A phenylalanine sits in a loop of the SRPBCC domain-containing protein from Desulfosudis oleivorans, between an arginine and a leucine. That loop and the neighboring helices formed the target site for a 73-residue minibinder. All structures and outcomes here came from computation, and no affinity was measured.

The target sequence was: MTLKSFLDTRRHSMFKKEIHTEIDIDAKPDVVWNVLVDLAAYPEWNPMVKEAGGAVQAGQRLCLRYHPEGQKSRIFKPLLLVVLPGRELRWQGQPGIRFLLESEHIYLLKETTGGKTHLDHDMVFWGLLIPPVKNLIDKTIRGPFNDLNRALKLRAEGMGTN

The starting binder, and first lead, was: GFTEKEKEAILEAKYNPKFVEGLRKVMDILAKGNFDAKNVDWDAIEKILSKMKPKFAHLIRKIVKYVLELFSQ

The two are predicted to dock like this:
């Protein structure tokens, strides 16, 4: 590995880790979107984020209380990067230390041919710390993300039948 | 957390092969302990750090604390 490629951690696969999850949701993208951005309702359905607040606008910070089962509660204040209604919600992960460990959390809503939703739910990490921690990151993130995907599906589909 | 001066020092230190190799070795020891402070071979970490410039050892110690806190339960 050259010094130049070492410094370009966002483009070099050795210093990048993606966790990809996905699920089909039998509800229109706008319905799924409305569940995702209704932060006040998160305690009713969200298995990872027990409280959430803030303005859902690019450039603003949210305040999220992460409390997955079996773990301690943690306050997380992500910076919103992309807010495209019915299509994409993306934020910068916290805590980030440039070049050491950075991440982005991504929800992509894609309309299916039947007018419903395919969700891509990803987290992308990069930095100098990735090689030693990439397996731990995968184990830590994938399960909770799939739990969230199933809960979001149930919530959004329930709203579609009401 | 990291001060702004420490963040700048990390940006500079990333170009130094001895810092990067030392960080890699310390992170390997953390991984062998499953990133659990109770299982980490701290004597091995300190042996590595004792051979480094004090500035680099300081930064690596802070990085270790950050990583262990990030993955604690």
């Amino acid at each position: 590995m050259t010094l130049k490629s070492f410094l370009d951690t966002r483009r070099h696969s050795m210093f990048k880790k993606e966790i990809h999850t996905e699920i089909d949701i039998d509800a229109k993208p706008d319905v799924v979107w409305n569940v995702l951005v209704d932060l006040a309702a998160y305690p009713e359905w969200n298995p990872m984020v027990k409280e959430a607040g803030g303005a859902v606008q690019a450039g603003q910070r949210l305040c999220l209380r992460y409390h997955p089962e079996g773990q301690k509660s943690r306050i997380f204040k992500p910076l919103l990067l992309v807010v495209l209604p019915g299509r994409e919600l993306r934020w910068q992960g916290q805590p980030g230390i440039r070049f050491l460990l950075e991440s982005e959390h991504i929800y992509l809503l894609k309309e299916t041919t039947g007018g419903k939703t395919h969700l891509d739910h990803d987290m992308v990490f990069w930095g100098l710390l990735i090689p030693p921690v990439k397996n731990l990151i995968d184990k830590t993130i994938r399960g909770p993300f799939n739990d969230l995907n199933r809960a979001l599906k149930l919530r959004a589909e329930g709203m579609g039948t009401n | 957390g990291f001060t702004e001066k420490e963040k700048e020092a990390i940006l500079e230190a990333k170009y130094n092969p001895k810092f990067v190799e030392g960080l890699r070795k310390v992170m390997d020891i953390l991984a062998k302990g499953n990133f659990d402070a109770k299982n980490v071979d701290w004597d091995a970490i300190e042996k590595i750090l004792s051979k480094m410039k004090p500035k680099f050892a300081h930064l690596i110690r802070k990085i270790v604390k950050y990583v262990l806190e990030l993955f604690s339960q």

Each variant was made from the current lead and compared with it. Mutated residues always belong to the binder, and the partners they touch belong to the target.

The first variant combined Phe35 to Leu with Glu69 to Ser. Phe35, in a loop, had packed against target Val133 and Leu136, while Glu69 in helix 4 only grazed Arg74. The binder's predicted hold was weaker, and the variant was dropped. It could not be placed reliably on the target, so neither mutation could be singled out.

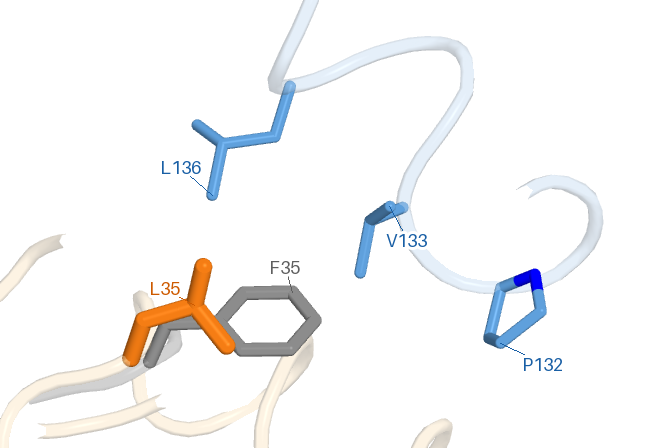
Phe35 to Leu beside target Pro132, Val133 and Leu136, with the old side chain gray, the new one orange and target residues blue. Only one of the repeated predictions is pictured each time, with dashes for its possible hydrogen bonds; only those that persist from model to model count as bonds in the text.

Phe2 to Lys and Tyr15 to His altered a loop residue resting on target Ile97 and a helix 1 residue resting on Leu7. Against the current lead, this variant lost on predicted affinity and was set aside. Its position was uncertain, but trading aromatic side chains for more polar ones may have cost hydrophobic contact.

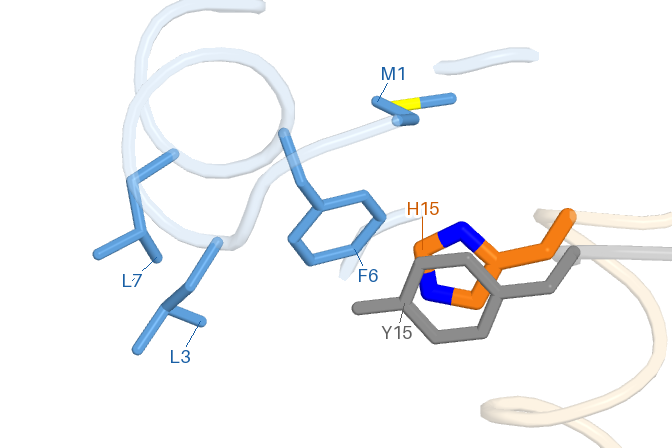
Tyr15 to His near target Leu3, Phe6 and Leu7.

Next came Lys7 to Glu, Leu11 to Glu and Tyr66 to Phe. In helix 1, Lys7 had no steady partner and Leu11 touched target Phe99; in helix 4, Tyr66 touched Ile97 and Leu101 and hydrogen-bonded to the Pro95 backbone. With these mutations the modelled complex strengthened, and the variant became the lead. Glu7 now met Arg98, Glu11 stayed on Phe99, Phe66 lay along Pro95, Gly96 and Ile97, and binder Ile63 also reached Ile97. Acidic residues plausibly suited the nearby arginine, and the lost hydrogen bond was evidently affordable, although the contributions could not be separated.

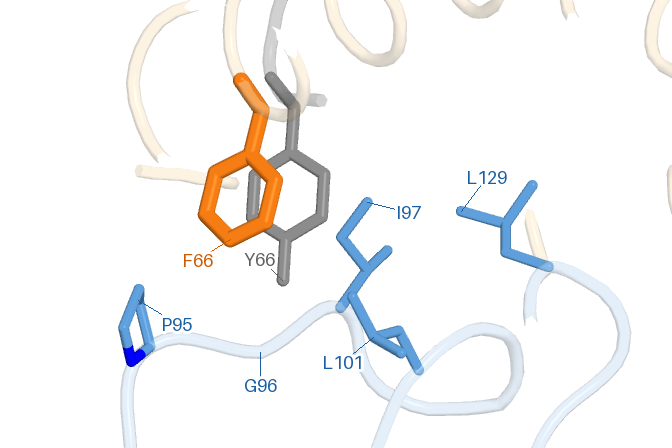
Tyr66 to Phe beside target Pro95, Gly96, Ile97 and Leu101.

Tyr15 to Lys was paired with Ala31 to Lys and Gly33 to Ala, both in helix 2. Only Tyr15 had a steady partner, target Leu7. The predicted hold was stronger, and all three were kept. Lys15 touched Leu3, Lys31 brushed Pro132, and Ala33 remained free. These contacts hardly explained the gain, though position 15 clearly did not require a ring.

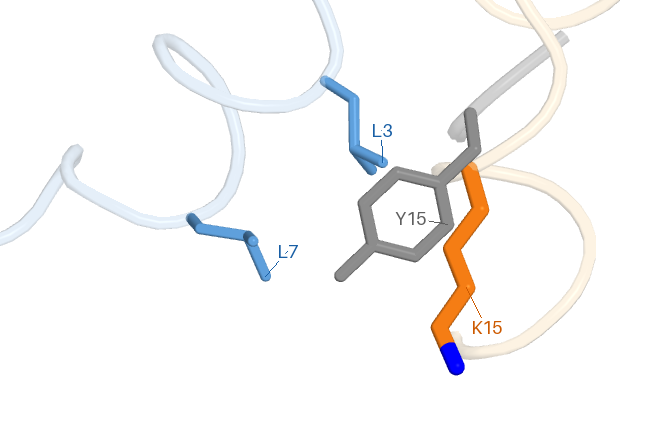
Tyr15 to Lys near target Leu3 and Leu7.

Glu7 to Asp and Lys14 to Pro both fell in helix 1, where Glu7 formed a salt bridge with target Arg98 and Lys14 lay against Phe99 and Leu128. This variant lost heavily on predicted affinity and was discarded. The shorter Asp7 scarcely reached Arg98, whose salt bridge passed to binder Glu11. Pro14 touched Leu7 and Leu128, while binder Ile10 left Leu100 and Ile63 left Ile97. Proline, lacking a backbone amide hydrogen, may have distorted the helix.

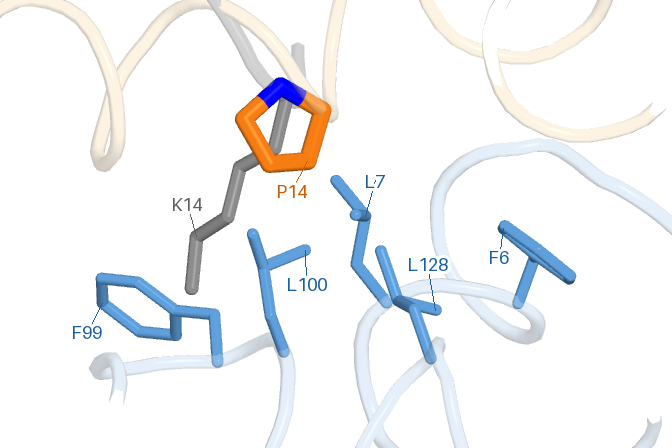
Lys14 to Pro among target Leu7, Phe99, Leu100 and Leu128.

Phe35 to Lys and Phe71 to Met replaced rings that shared target Val133 and Leu136, with Phe71 of helix 4 also reaching Ile137. Owing to the pair, the modelled complex weakened greatly, and the lead stood. No dependable binding arrangement emerged. A charged chain and a flexible one were probably poor covers for this nonpolar helix face.

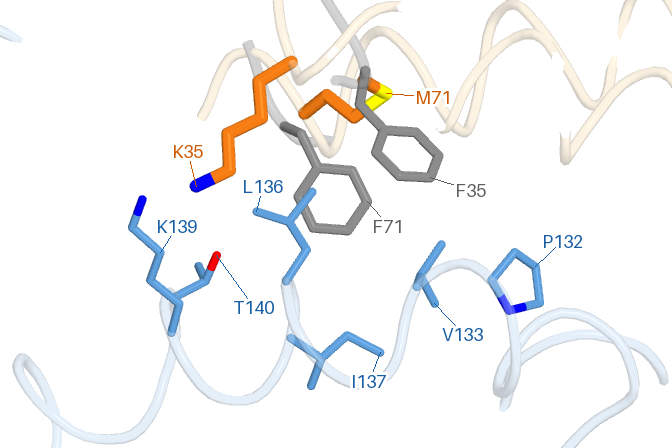
Phe71 to Met and Phe35 to Lys, laid onto the earlier design's pose, near target Val133, Leu136 and Ile137.

Glu7 to Arg and Lys14 to Tyr revisited the partners of target Arg98, Phe99 and Leu128. The predicted hold was far weaker, and neither was retained. The binder shifted: Arg7 lay on Leu100, while Tyr14 met target Phe15 and Leu128, hydrogen-bonding to the latter's backbone. Binder Glu11, Lys15 and Leu23 lost Phe99, Leu3 and Leu129, respectively. Repulsion from Arg98, the bulkier ring, or both may have displaced it.

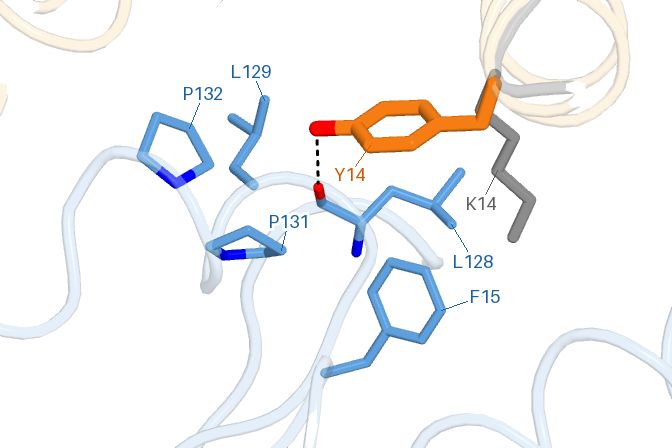
Lys14 to Tyr, with the old binder laid onto the new pose, near target Phe15, Leu128 and Leu129.

Ala9 to Gly changed a helix 1 residue without a partner, and Glu69 to Asp changed one whose backbone hydrogen-bonded to target Arg74. This variant won on predicted affinity and took over as lead. Gly9 stayed free, whereas Asp69 kept the hydrogen bond and formed salt bridges with Lys72 and Arg74; binder Ile63 also touched Leu129. The shorter side chain probably placed its charge better between the basic residues.

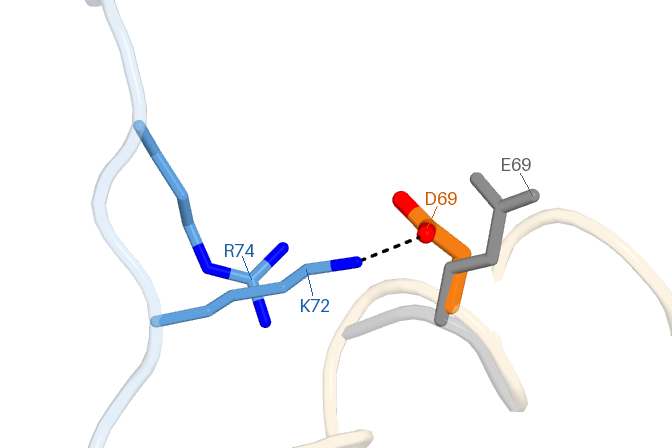
Glu69 to Asp beside target Lys72 and Arg74.

Glu7 to Gln removed the charge beside target Arg98, and Leu23 to Gln put an amide where helix 2 had rested on Leu129. The modelled complex weakened sharply, so the lead was unchanged. The binder could not be positioned with confidence; lost charge pairing and lost hydrophobic contact were both plausible causes.

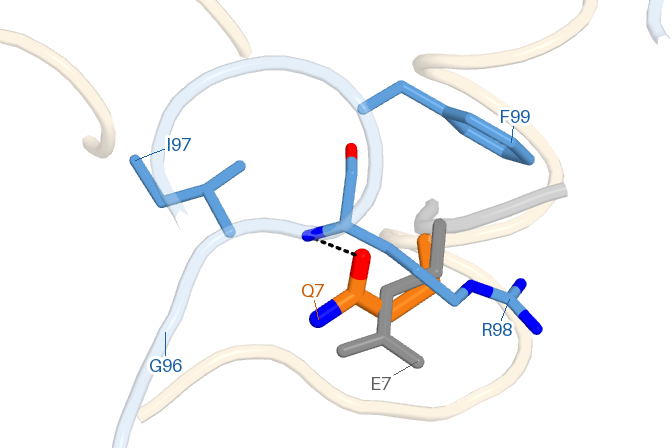
Glu7 to Gln near target Ile97, Arg98 and Phe99.

Glu7 to Val and Ile10 to Asp changed the helix 1 residues touching target Arg98 and Leu100. The predicted hold was much weaker, and the pair was abandoned. Val7 lay on Ile97 instead, and Asp10 had no steady partner. Binder Lys14 and Leu23 picked up Leu100, but Ile63 lost Leu129. The arrangement of acidic and nonpolar groups had been reversed, probably mismatching the loop.

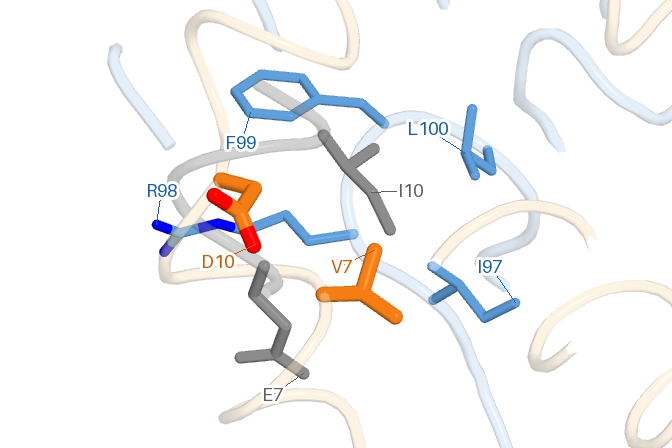
Glu7 to Val and Ile10 to Asp beside target Ile97, Arg98, Phe99 and Leu100.

Lys14 to Gln altered a residue on target Phe99, and Leu30 to Val altered a helix 2 residue without a partner. Against the current lead, the variant won on predicted affinity and replaced it. Gln14 stayed on Phe99, binder Ile10 now reached that ring too, and Val30 remained free. A neutral, flexible side chain may have let helix 1 settle closer, though Val30 could have helped indirectly.

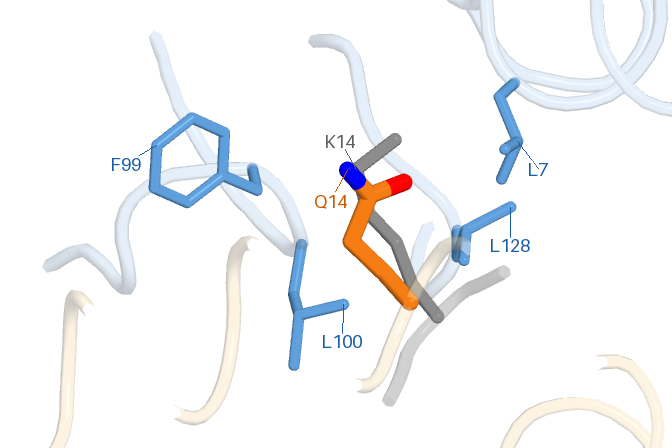
Lys14 to Gln near target Phe99, Leu100 and Leu128.

Lys47 to Ala in helix 3, Lys53 to Pro in a loop and Lys55 to Met in helix 4 involved no steady target contacts. The modelled complex stayed about as strong as before, and the mutations were not adopted. The replacements also lacked partners, which probably explained the tolerance.

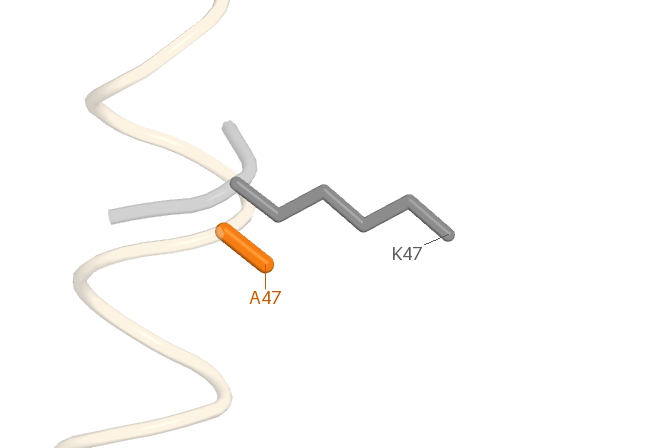
Lys47 to Ala, with no target residue close enough to be drawn.

Gln14 to Trp enlarged the residue on target Phe99, and Ile63 to Tyr enlarged the helix 4 residue nestled among Ile97, Leu100 and Leu129. The predicted hold was far weaker, and the lead remained. No reliable placement was found, perhaps because one or both rings crowded the interface.

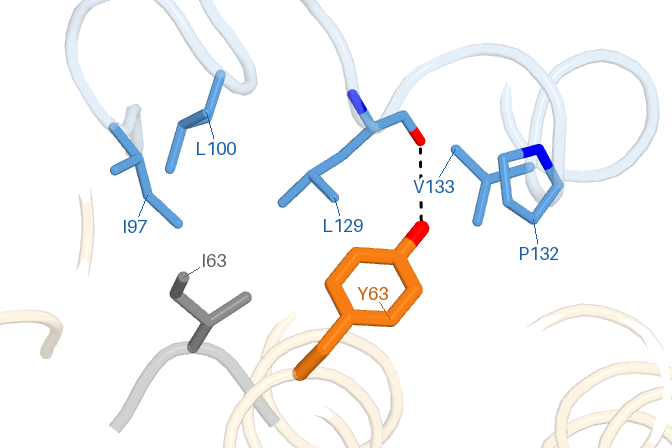
Ile63 to Tyr among target Ile97, Leu100 and Leu129.

Phe2 to Met and Ile63 to Leu were more conservative changes to the contact with target Ile97 and to that same nonpolar cluster. This variant lost by a wide margin on predicted affinity and was dropped. Met2 kept Ile97, but Leu63 missed Leu129, and binder Ile10 left Phe99. Side-chain shape apparently mattered as well as hydrophobicity, at one position or both.

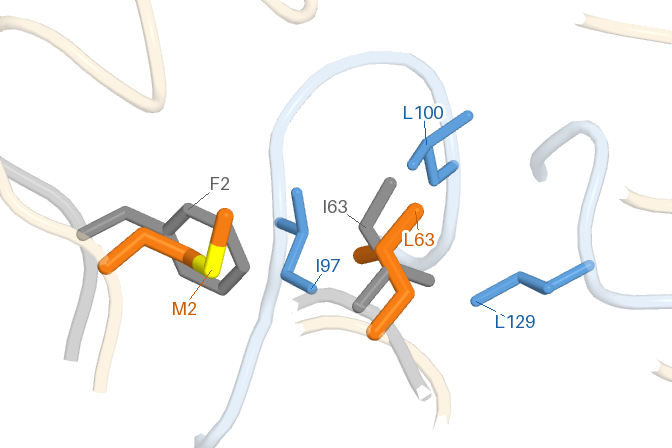
Ile63 to Leu and Phe2 to Met near target Ile97, Leu100 and Leu129.

Leu70 to Val, Ser72 to Gly and Gln73 to Asn trimmed the binder's C-terminus. Leu70 had touched target Pro95 and bonded through its backbone to Arg74, Ser72 had hydrogen-bonded to target Lys72, and Gln73 had skimmed the same loop. The modelled complex held about as well as before, so the lead was retained. Val70 preserved its contacts, Gly72 and Asn73 had none, and binder Phe66 and Phe71 reached Leu101. The tail's contacts seemed dispensable, or were compensated.

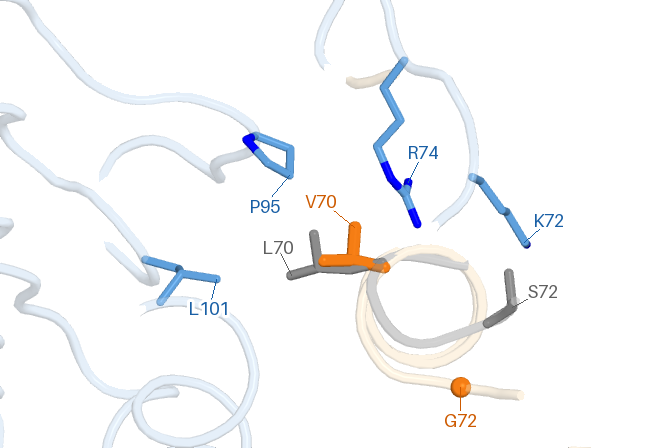
Leu70 to Val and Ser72 to Gly near target Lys72, Arg74, Pro95 and Leu101.

Glu7 to Leu and Phe35 to Leu changed the partners of target Arg98 and of Val133 and Leu136. The predicted hold was much weaker, and both were discarded. Leu35 kept its partners, but Leu7 only brushed Ile97, and binder Ile10, Ile63 and Phe66 lost Phe99, Ile97 and Gly96, respectively. This suggested a loosened grip on the loop, although the smaller Leu35 may also have contributed.

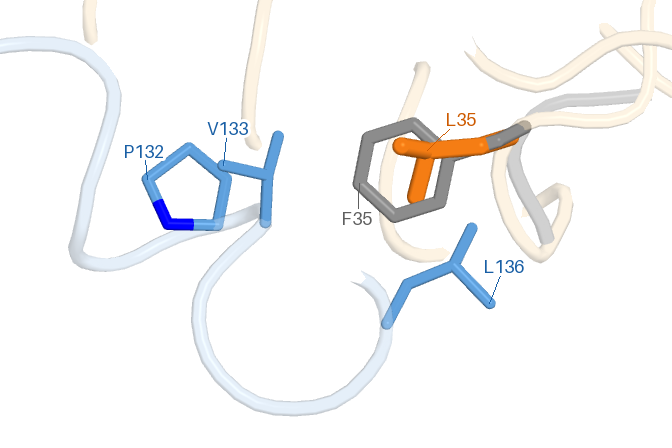
Phe35 to Leu beside target Pro132, Val133 and Leu136.

Leu23 to Arg and Ser72 to Asp put charges on residues that had met target Leu129 and Lys72. The variant lost badly on predicted affinity and was not kept. Asp72 formed a salt bridge with target Lys72 and a backbone hydrogen bond to Arg74, but Arg23 moved to Leu100, while binder Ile10 lost Phe99 and Ile63 lost Ile97. Disturbed hydrophobic packing probably outweighed the polar gains.

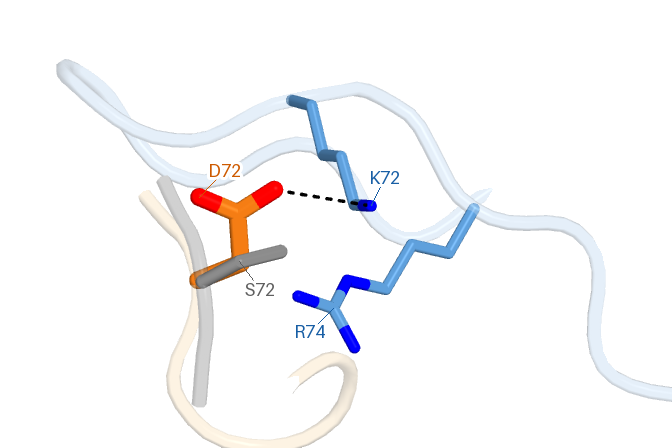
Ser72 to Asp beside target Lys72 and Arg74.

Ile10 to Phe and Glu11 to Phe replaced neighbors on target Phe99, of which Ile10 also touched Leu100. Owing to these mutations, the modelled complex weakened, and the lead stood. Phe11 stayed on Phe99, while Phe10 exchanged it for Ile97 and kept Leu100. Extra bulk, or the loss of an acid near Arg98, may have been responsible.

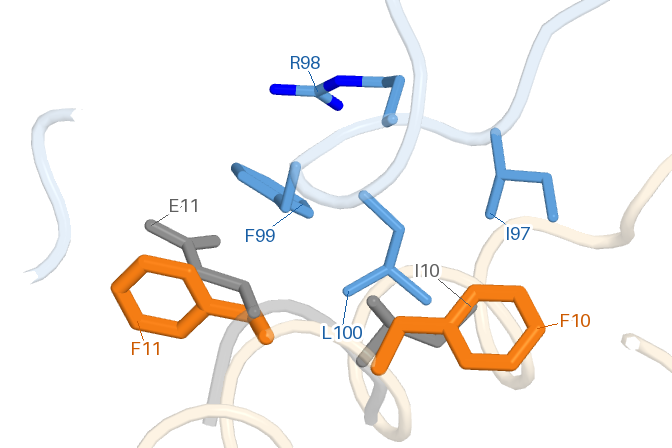
Ile10 to Phe and Glu11 to Phe beside target Ile97, Arg98, Phe99 and Leu100.

The best design overall was the lead established by Lys14 to Gln and Leu30 to Val. It had a confidently modelled interface and was predicted to bind far better than the starting binder.

Its sequence was: GFTEKEEEGIEEAQKNPKFVEGLRKVMDIVKKANFDAKNVDWDAIEKILSKMKPKFAHLIRKIVKFVLDLFSQ

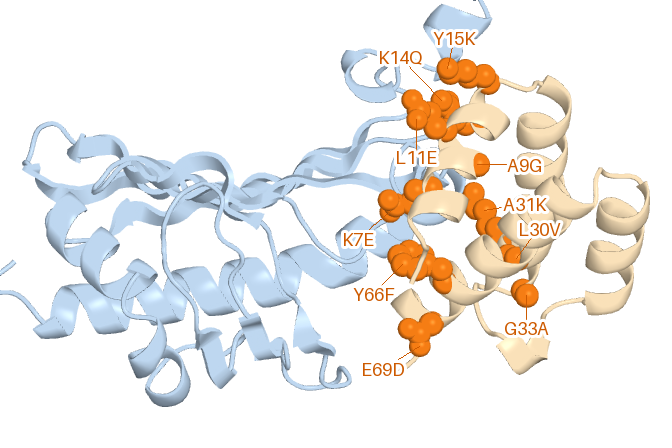
The final complex, with the target pale blue, the binder pale orange and side chains differing from the start as orange spheres.

The predictions favored a closely fitted hydrophobic center flanked by acids, though mutations always came in groups and individual preferences remained inferences. Binder Phe2, Ile10, Ile63 and Phe66 covered the target loop from Pro95 to Leu100, joined on Phe99 by Glu11 and the neutral Gln14. Binder Leu23 and Met27 supplied nonpolar chains for Leu129, and Phe35 and Phe71 supplied rings for Val133 and Leu136. Glutamate was favored at position 7, facing target Arg98, and aspartate at 69, facing Lys72 and Arg74. Positions 47, 53 and 55 and the tail tolerated change. The predictions argued against replacing Glu7, putting polar or charged groups at 10, 23 or 35, placing proline or large rings at 14, and reshaping Ile10, Ile63 or the phenylalanines at 2, 35 and 71.